How does a small helical protein grip a surface made of a short helix and a few loops? The site here mixes greasy side chains, which favor being covered, with polar groups and exposed backbone, which need hydrogen-bond partners once water is pushed aside. It belongs to a coil-containing protein from an unclassified Caudoviricetes virus, and the binder is a 70-residue minibinder. Every structure and outcome below is a computed prediction, with no laboratory measurement behind it.

Target sequence: MQQINHSENTTPIMYIGPKAIKRDTVTGFKPELRFVRNQPENVPYSVAQALLGFDCFVIATPESFEAAKKKEHEEAEAAEAAKKLAEEEALKELDKGDTVLEVDGESIDVGKFTSSQLATFVEAQDLEIQQKSQEKVGDFALRVRDTYRAKQVSE

Starting binder: SREEIEKALRIMFFMEIARQGIEYAEEGLDELSPRMLAMMKARGASKSELSLASEVFDRTKEDILEQKRQ

Structure prediction before any mutation:
Amino acid sequence: MQQINHSENTTPIMYIGPKAIKRDTVTGFKPELRFVRNQPENVPYSVAQALLGFDCFVIATPESFEAAKKKEHEEAEAAEAAKKLAEEEALKELDKGDTVLEVDGESIDVGKFTSSQLATFVEAQDLEIQQKSQEKVGDFALRVRDTYRAKQVSE
Amino acid sequence: SREEIEKALRIMFFMEIARQGIEYAEEGLDELSPRMLAMMKARGASKSELSLASEVFDRTKEDILEQKRQ
């Protein structure tokens, strides 16, 4: 809690900008005032007048506090959703990226094969699968990869 | 004390900004300082008092503009 002279009139204000902690580098108040984002603080009237000149400070009222907390909550939910989506996309890319097989001591990347090349590989390795109607070549390549790997383990 | 006088001058500068509705921008702040110094001189401020006030007002302006850049 910041030290304020109790004999002075005070005004509740709140920092609503993007920083977690905003330093008062303007008023000359000692010790230096620090504002936690979206947290009301009672400051002397002269300090409030100086800081309210900046867009990132507002008078703290039940309304402005509720708005600031709602915005903070919405920002947290959006950040979590974006993180979850990014993690899901990264896992999909990792799974798709491993399409290299070791065949007779050589590395081949079936993910780069055309449908015709995949069909040739399937026949050559006796995998007994076929590309389905409307199946994308990339999806078939993954099935070929998985079938080949499963056959190698059983043998 | 000198520190208390400087604090009072800084407060006076902020209160006048608020009273006149001056935005936190270099142009408006530059115009305010000489008007306040002229008023202080008209009310009998000494040369040393005006010098100190000029220094405090200039420093306060710079602090405002620096915080606005952050």

The binder's first helix, the loop after it and its third helix face the target. They meet a loop around the target's Val26, a helix around Ala50, and the nearby Phe54. Each mutant is made from, and compared with, the best design so far: the current lead. At first, that is the starting binder.

## Mutant 1: R10E

What does reversing a charge in the first helix do?

Result: R10E is predicted to bind worse. The binder's Arg10 hydrogen-bonds to the backbone of the target's Val26 and rests against Thr27, whereas glutamate only grazes Thr27. A carboxylate cannot donate a hydrogen bond to a backbone carbonyl, which probably explains the loss. The binder's Lys7 picks up a bond to the target's Thr27 backbone, but Arg10 stays.

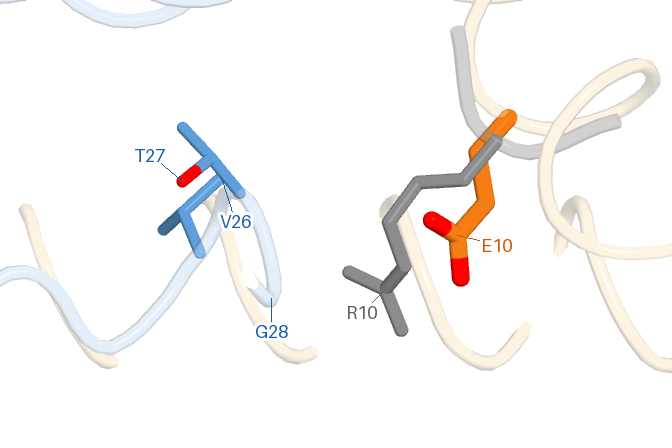
R10E beside Val26, Thr27 and Gly28, with the old side chain in gray, the new one in orange and target residues in blue. Dashes in these pictures mark polar contacts in a single prediction; the text goes by what most predictions agree on, which may be fewer bonds.

## Mutant 2: M40L and Q67M

How do substitutions in the second and third helices fare together?

Result: Predicted binding is worse. Binder position 40 has no lasting target contact with either side chain. Gln67 lies against the target's Lys22, Val26 and Phe54 and hydrogen-bonds to Thr25. Methionine gives up that bond while reaching Leu51 and Phe57 as well. Either the lost bond or an effect of Leu40 on the binder's fold could be responsible, and neither substitution is kept.

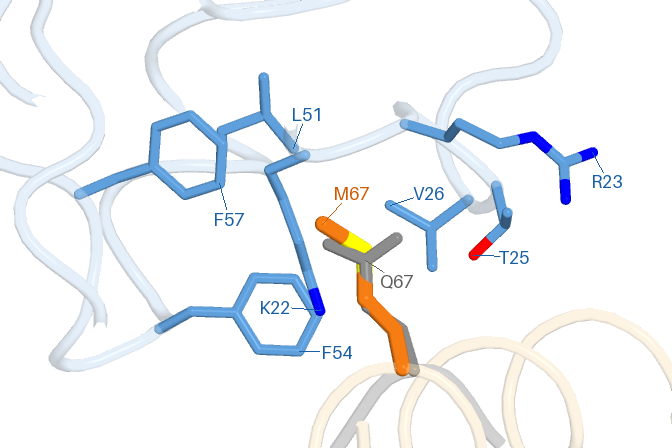
Q67M among the target's Lys22, Thr25, Val26, Leu51, Phe54 and Phe57.

## Mutant 3: M15L and Y24E

What about leucine in the first helix and glutamate in the following loop?

Result: This mutant is predicted to bind far worse, with no reliable placement on the target. In the lead, Met15 touches the target's Tyr45 and Gln49, while Tyr24 covers Gly53 and Phe54 and hydrogen-bonds to the Ala50 backbone. Glutamate would put a charge where a ring met nonpolar surface, a plausible cause, though Leu15 may contribute. Both are dropped.

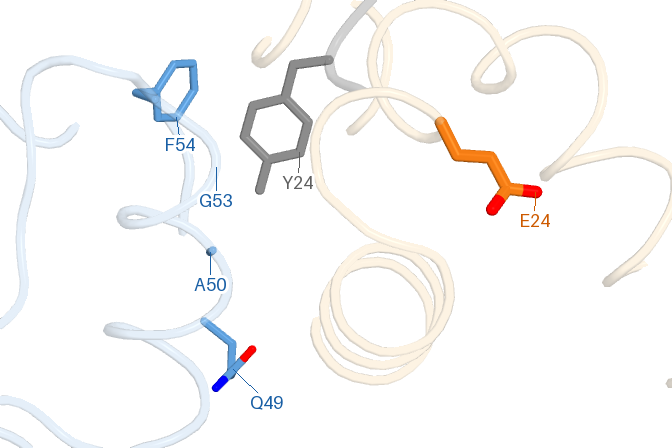
Y24E laid onto the lead's pose, near the target's Ala50, Gly53 and Phe54.

## Mutant 4: I11S and I64M

What happens when isoleucines in the first and third helices change?

Result: The pair is expected to bind worse, so the lead stands. The binder's Ile11 leans on the target's Ser46, a contact the smaller serine cannot hold. Met64 keeps Ile64's contact with the target's Phe54 and adds Val26. The binder's Met15 also slips off Tyr45 and Gln49. Looser packing along the first helix may outweigh the gain.

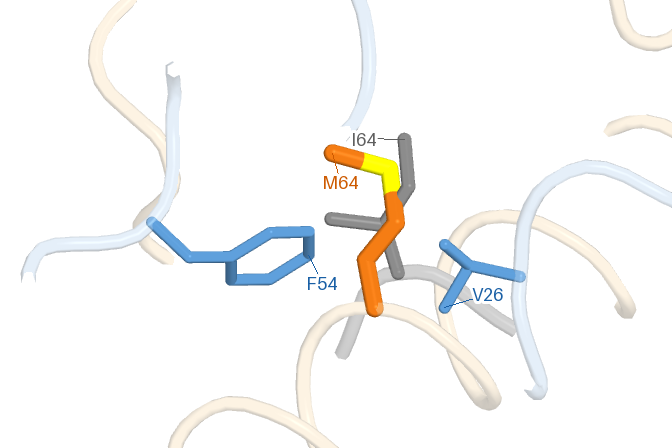
I64M next to the target's Val26 and Phe54.

## Mutant 5: Y24F and Q70M

How does the binder take phenylalanine in the loop and methionine at its tail?

Result: Predicted binding is far worse, and no dependable pose emerges. The binder's Gln70 only brushes the target's Lys19 and Lys22. Phe24 keeps the ring but lacks the hydroxyl that can bond to the target's Ala50 backbone. That hydroxyl is the likelier loss, although the pairing leaves it unproven. Neither substitution carries forward.

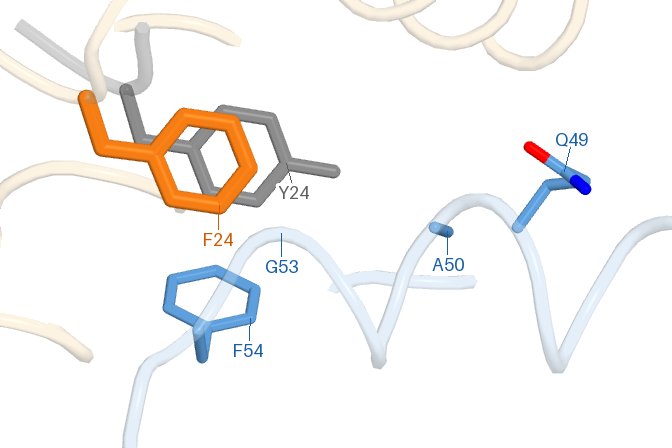
Y24F by the target's Gln49, Ala50, Gly53 and Phe54.

## Mutant 6: F14W and K68Q

What do a larger ring in the first helix and one less charge in the third bring?

Result: The model has this mutant binding far worse and cannot place it with confidence. The lead's Phe14 sits against the target's Val26 and Ala50, while Lys68 scarcely reaches Phe54. Tryptophan may be too bulky to fit between the target's loop and helix. The lead is unchanged.

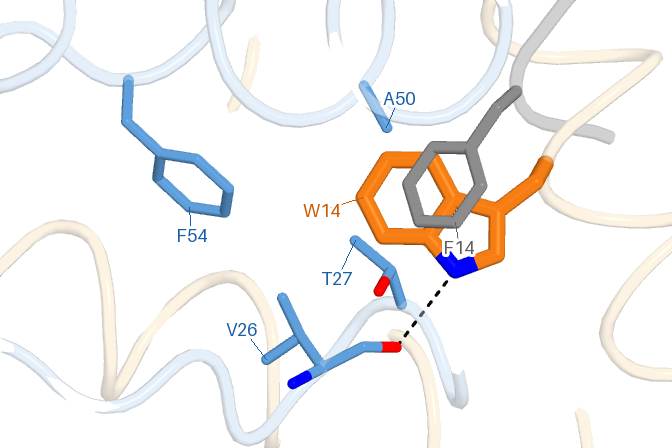
F14W near the target's Val26, Thr27, Ala50 and Phe54.

## Mutant 7: A18L and Y24W

What follows from enlarging side chains in the first helix and the loop?

Result: Far worse binding is predicted, with no trustworthy pose. The binder's Ala18 just skims the target's Gln49, and leucine would need more room. Tryptophan at 24 remains aromatic but cannot put a donor where tyrosine's hydroxyl meets the target's Ala50. Either could upset the fit, and both are discarded.

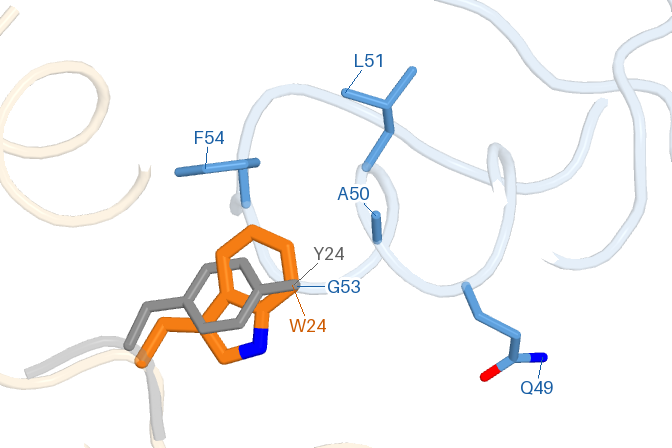
Y24W laid onto the lead's pose, by the target's Ala50, Gly53 and Phe54.

## Mutant 8: M15L and D63E

How does leucine at 15 do alongside a longer acid in the third helix?

Result: The mutant is predicted to bind worse and is set aside. Glu63 touches the target's Val26 just as Asp63 does. Leu15, shorter and branched, loses methionine's contacts with the target's Tyr45 and Gln49, a possible cost. A pose survives here, which suggests that Y24E drove the larger loss in mutant 3.

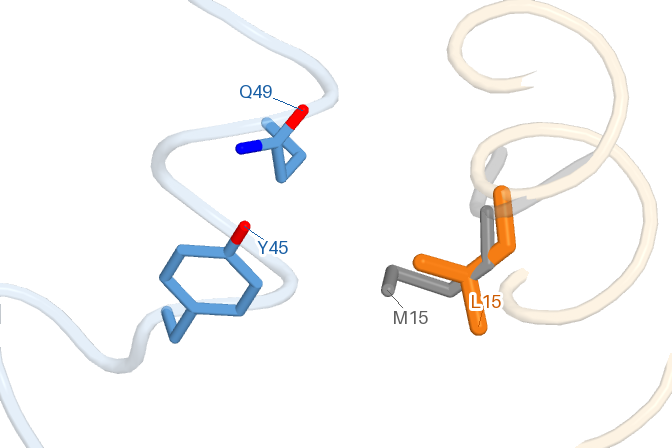
M15L opposite the target's Tyr45 and Gln49.

## Mutant 9: I64M and Q67W

What comes of changing neighbors one turn apart on the third helix?

Result: Binding is expected to be far worse, and the binder's placement becomes uncertain. The lead's Ile64 and Gln67 both lie against the target's Phe54. Met64 still allowed a pose in mutant 4, so suspicion falls on tryptophan, whose rigid rings may not fit among the target's Lys22, Val26 and Phe54. The lead remains.

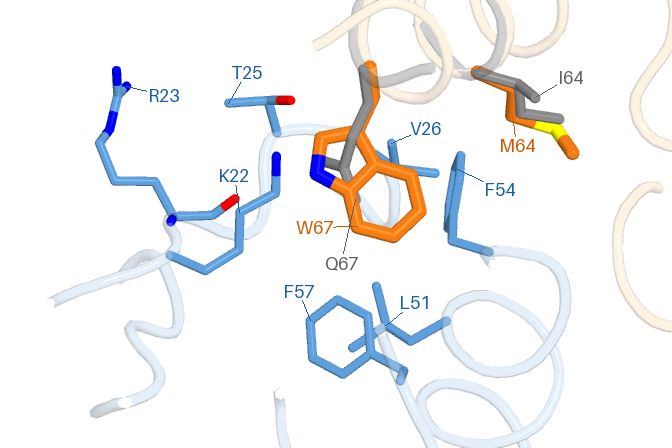
Q67W and I64M laid onto the lead's pose, around the target's Lys22, Val26 and Phe54.

## Mutant 10: I11E and F14Y

What is the effect of making the first helix more polar?

Result: Predicted binding is about the same. Glu11 keeps isoleucine's contact with the target's Ser46 and adds a hydrogen bond to it. Tyr14 packs against the target's Val26 and Ala50 as phenylalanine does, and also bonds to the Val26 backbone. The new bonds may only repay the cost of stripping water from these groups. Neither substitution is adopted.

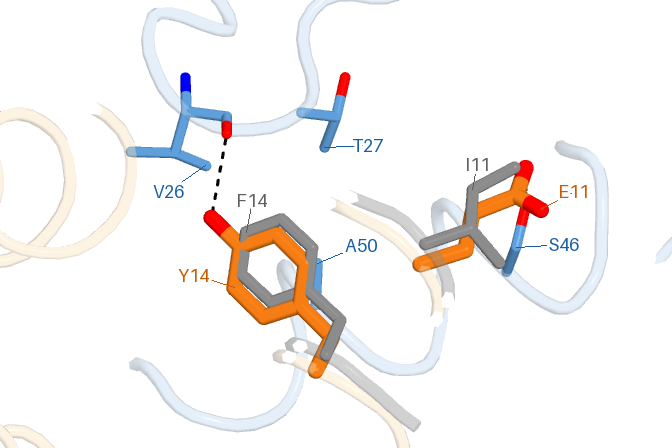
F14Y and I11E with the target's Val26, Thr27, Ser46 and Ala50.

## Mutant 11: Q67E

What does an acid in place of this third-helix amide do?

Result: Q67E leaves predicted binding essentially unchanged. Glutamate still lies against the target's Val26 and Phe54, and exchanges the Thr25 hydrogen bond for a salt bridge with Lys22. It looks like an even trade, and it shows that the Thr25 bond is replaceable. The lead keeps Gln67.

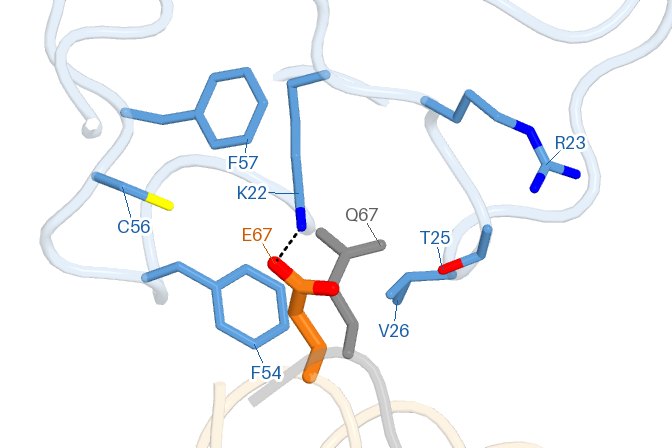
Q67E among the target's Lys22, Thr25, Val26 and Phe54.

## Mutant 12: R10I and Q67A

How does the binder respond to nonpolar residues at 10 and 67?

Result: It is predicted to bind far worse, without a credible pose. Isoleucine cannot make Arg10's side-chain bond to the target's Val26 backbone, and alanine is too short to fill Gln67's space among Lys22, Val26 and Phe54. Losing both holds around Val26 may be too much, and the pair is rejected.

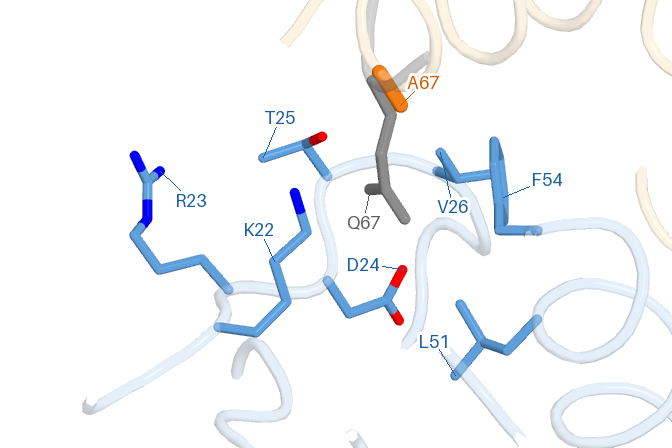
Q67A laid onto the lead's pose, facing the target's Lys22, Thr25, Val26 and Phe54.

## Mutant 13: R10H and Y24W

What about histidine in the first helix with tryptophan in the loop?

Result: The prediction is far worse binding, with the pose again in doubt. Histidine has less reach than Arg10 toward the target's Val26 backbone, and tryptophan lacks Tyr24's hydroxyl for Ala50. Both Trp24 mutants lose their pose, which points to that residue without clearing histidine. Neither is retained.

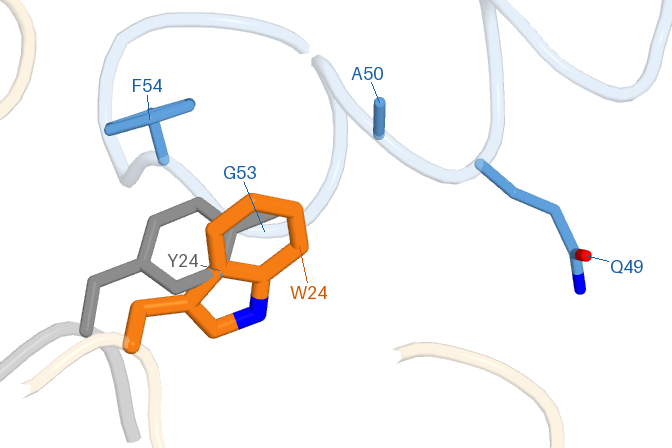
Y24W near the target's Gln49, Ala50, Gly53 and Phe54.

## Mutant 14: Y24I and Q67A

What do smaller aliphatic residues in the loop and third helix do?

Result: This pair is modelled to bind far worse and finds no convincing pose. The lead's Tyr24 and Gln67 both touch the target's Phe54, and they bond to Ala50 and Thr25 respectively. The replacements offer less surface and neither side-chain bond, so either could be to blame. The lead holds.

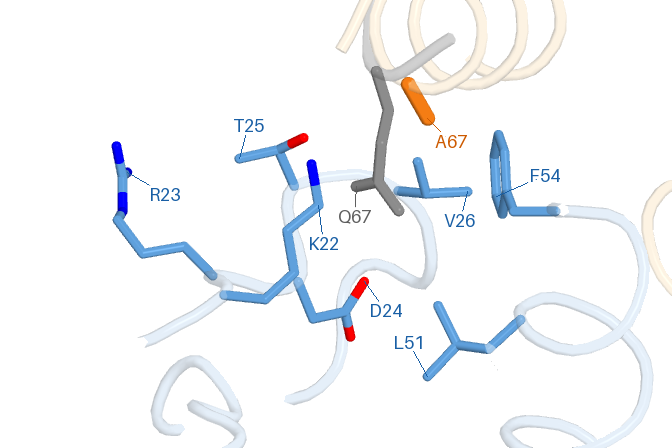
Q67A laid onto the lead's pose, with the target's Thr25, Val26, Leu51 and Phe54.

## Mutant 15: Q67M and K68E

How does methionine at 67 fare with a charge reversal next door?

Result: The mutant is predicted to bind about as well as the lead, which stays. Met67 loses the bond to the target's Thr25 but extends its packing to Phe57. Glu68 settles against the target's Phe54, which lysine hardly touched. Methionine can evidently be tolerated here, so M40L may have contributed to the loss in mutant 2.

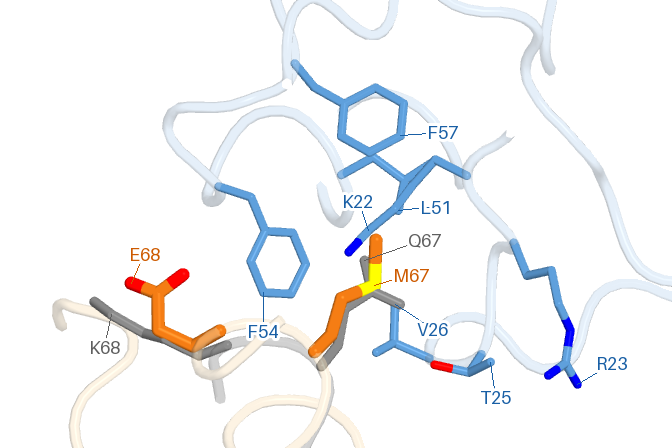
Q67M and K68E by the target's Lys22, Val26, Phe54 and Phe57.

## Mutant 16: F14L

What happens when leucine replaces the ring at 14?

Result: F14L is predicted to bind better and becomes the current lead. Leucine touches the target's Val26 and Ala50, just as phenylalanine does. Elsewhere, the binder's Ile64 gains contact with Val26, and Lys68 with Phe54. The smaller side chain may let the binder seat more closely, a reading consistent with the level result for the tyrosine mutant and the loss for the tryptophan one.

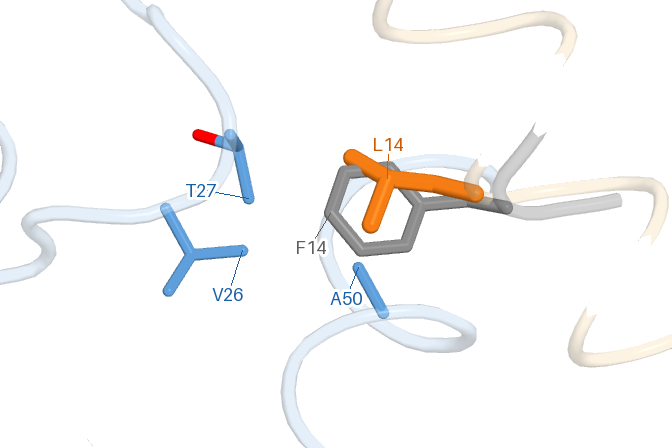
F14L beside the target's Val26, Thr27 and Ala50.

## Mutant 17: Y24Q and I64M

How does the new lead take glutamine in the loop and methionine in the third helix?

Result: Far worse binding is expected, and the pose is unresolved. Here Tyr24 covers the target's Ala50, Gly53 and Phe54, and Ile64 touches Val26 and Phe54. Glutamine can donate a hydrogen bond but lacks tyrosine's reach and flat ring. Since Met64 allowed a pose earlier, Y24Q is the likelier cause. Both are left behind.

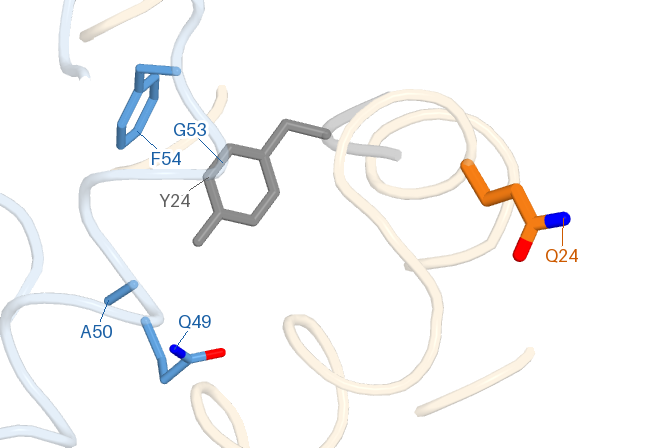
Y24Q laid onto the lead's pose, near the target's Ala50, Gly53 and Phe54.

## Mutant 18: K7R and Q67M

What does arginine early in the first helix do together with methionine at 67?

Result: The pair is predicted to bind better, and both substitutions join the lead. The binder's Lys7 barely reaches the target's Gly28. Arg7 hydrogen-bonds to the backbone of Thr27 and Gly28 and rests on Gly28 and Phe29, as suits a broad group rich in donors. Met67 gives up its bonding to Thr25, but adds packing against the target's Phe57 and bonds to Lys22 through its own backbone. Earlier Met67 mutants brought no gain, which hints at Arg7, though neither is tested alone.

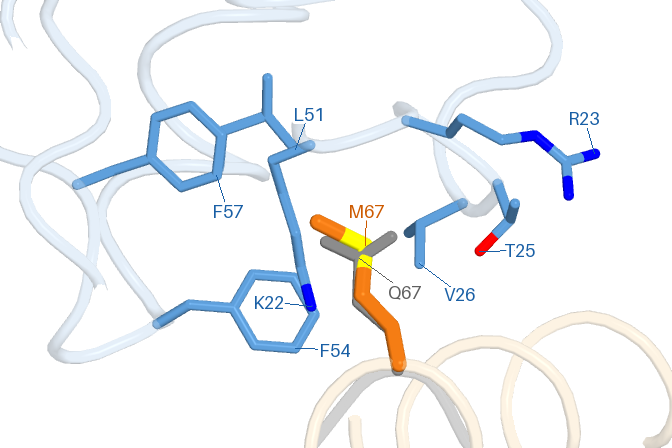
Q67M among the target's Lys22, Thr25, Val26, Phe54 and Phe57.

## What this target wants

The best design overall carries K7R, F14L and Q67M. It is predicted to bind far better than the starting binder, with a confidently modelled interface.

Final binder: SREEIERALRIMFLMEIARQGIEYAEEGLDELSPRMLAMMKARGASKSELSLASEVFDRTKEDILEMKRQ

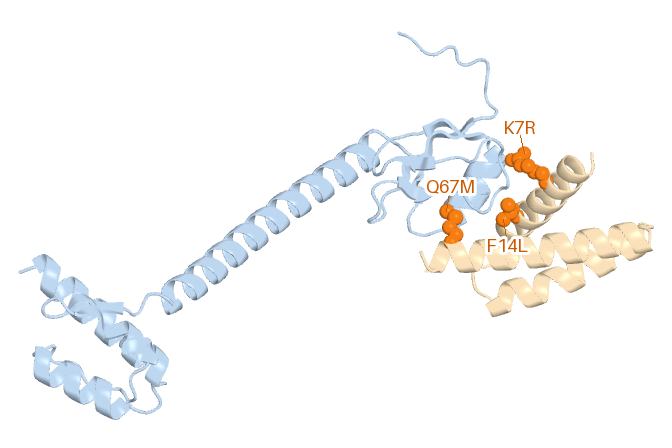
The final complex, with the target in pale blue, the binder in pale orange and the side chains changed from the start as orange spheres.

The predictions favor long hydrogen-bond donors, the binder's Arg7 and Arg10, along the target backbone from Val26 to Gly28. They favor tyrosine at binder position 24, bonding to the target's Ala50 and covering Gly53 and Phe54. Every mutant that replaces it loses its pose, though each also carries another substitution.

Between these anchors, the predictions favor moderately sized hydrophobic side chains: Leu14 against the target's Val26 and Ala50, Met15 toward Ser46 and Gln49, and Ile64 against Val26 and Phe54, with Asp63 and Lys68 alongside. Position 67 appears to need a long, flexible side chain, whether methionine, glutamine or glutamate, to lie among the target's Lys22, Val26 and Phe54.

They argue against an acid at binder position 10 and, on the less direct evidence of paired substitutions, against tryptophan at 14 or 67, alanine at 67, serine at 11 and leucine at 15. Extra hydrogen bonds or a salt bridge do not by themselves guarantee better predicted binding.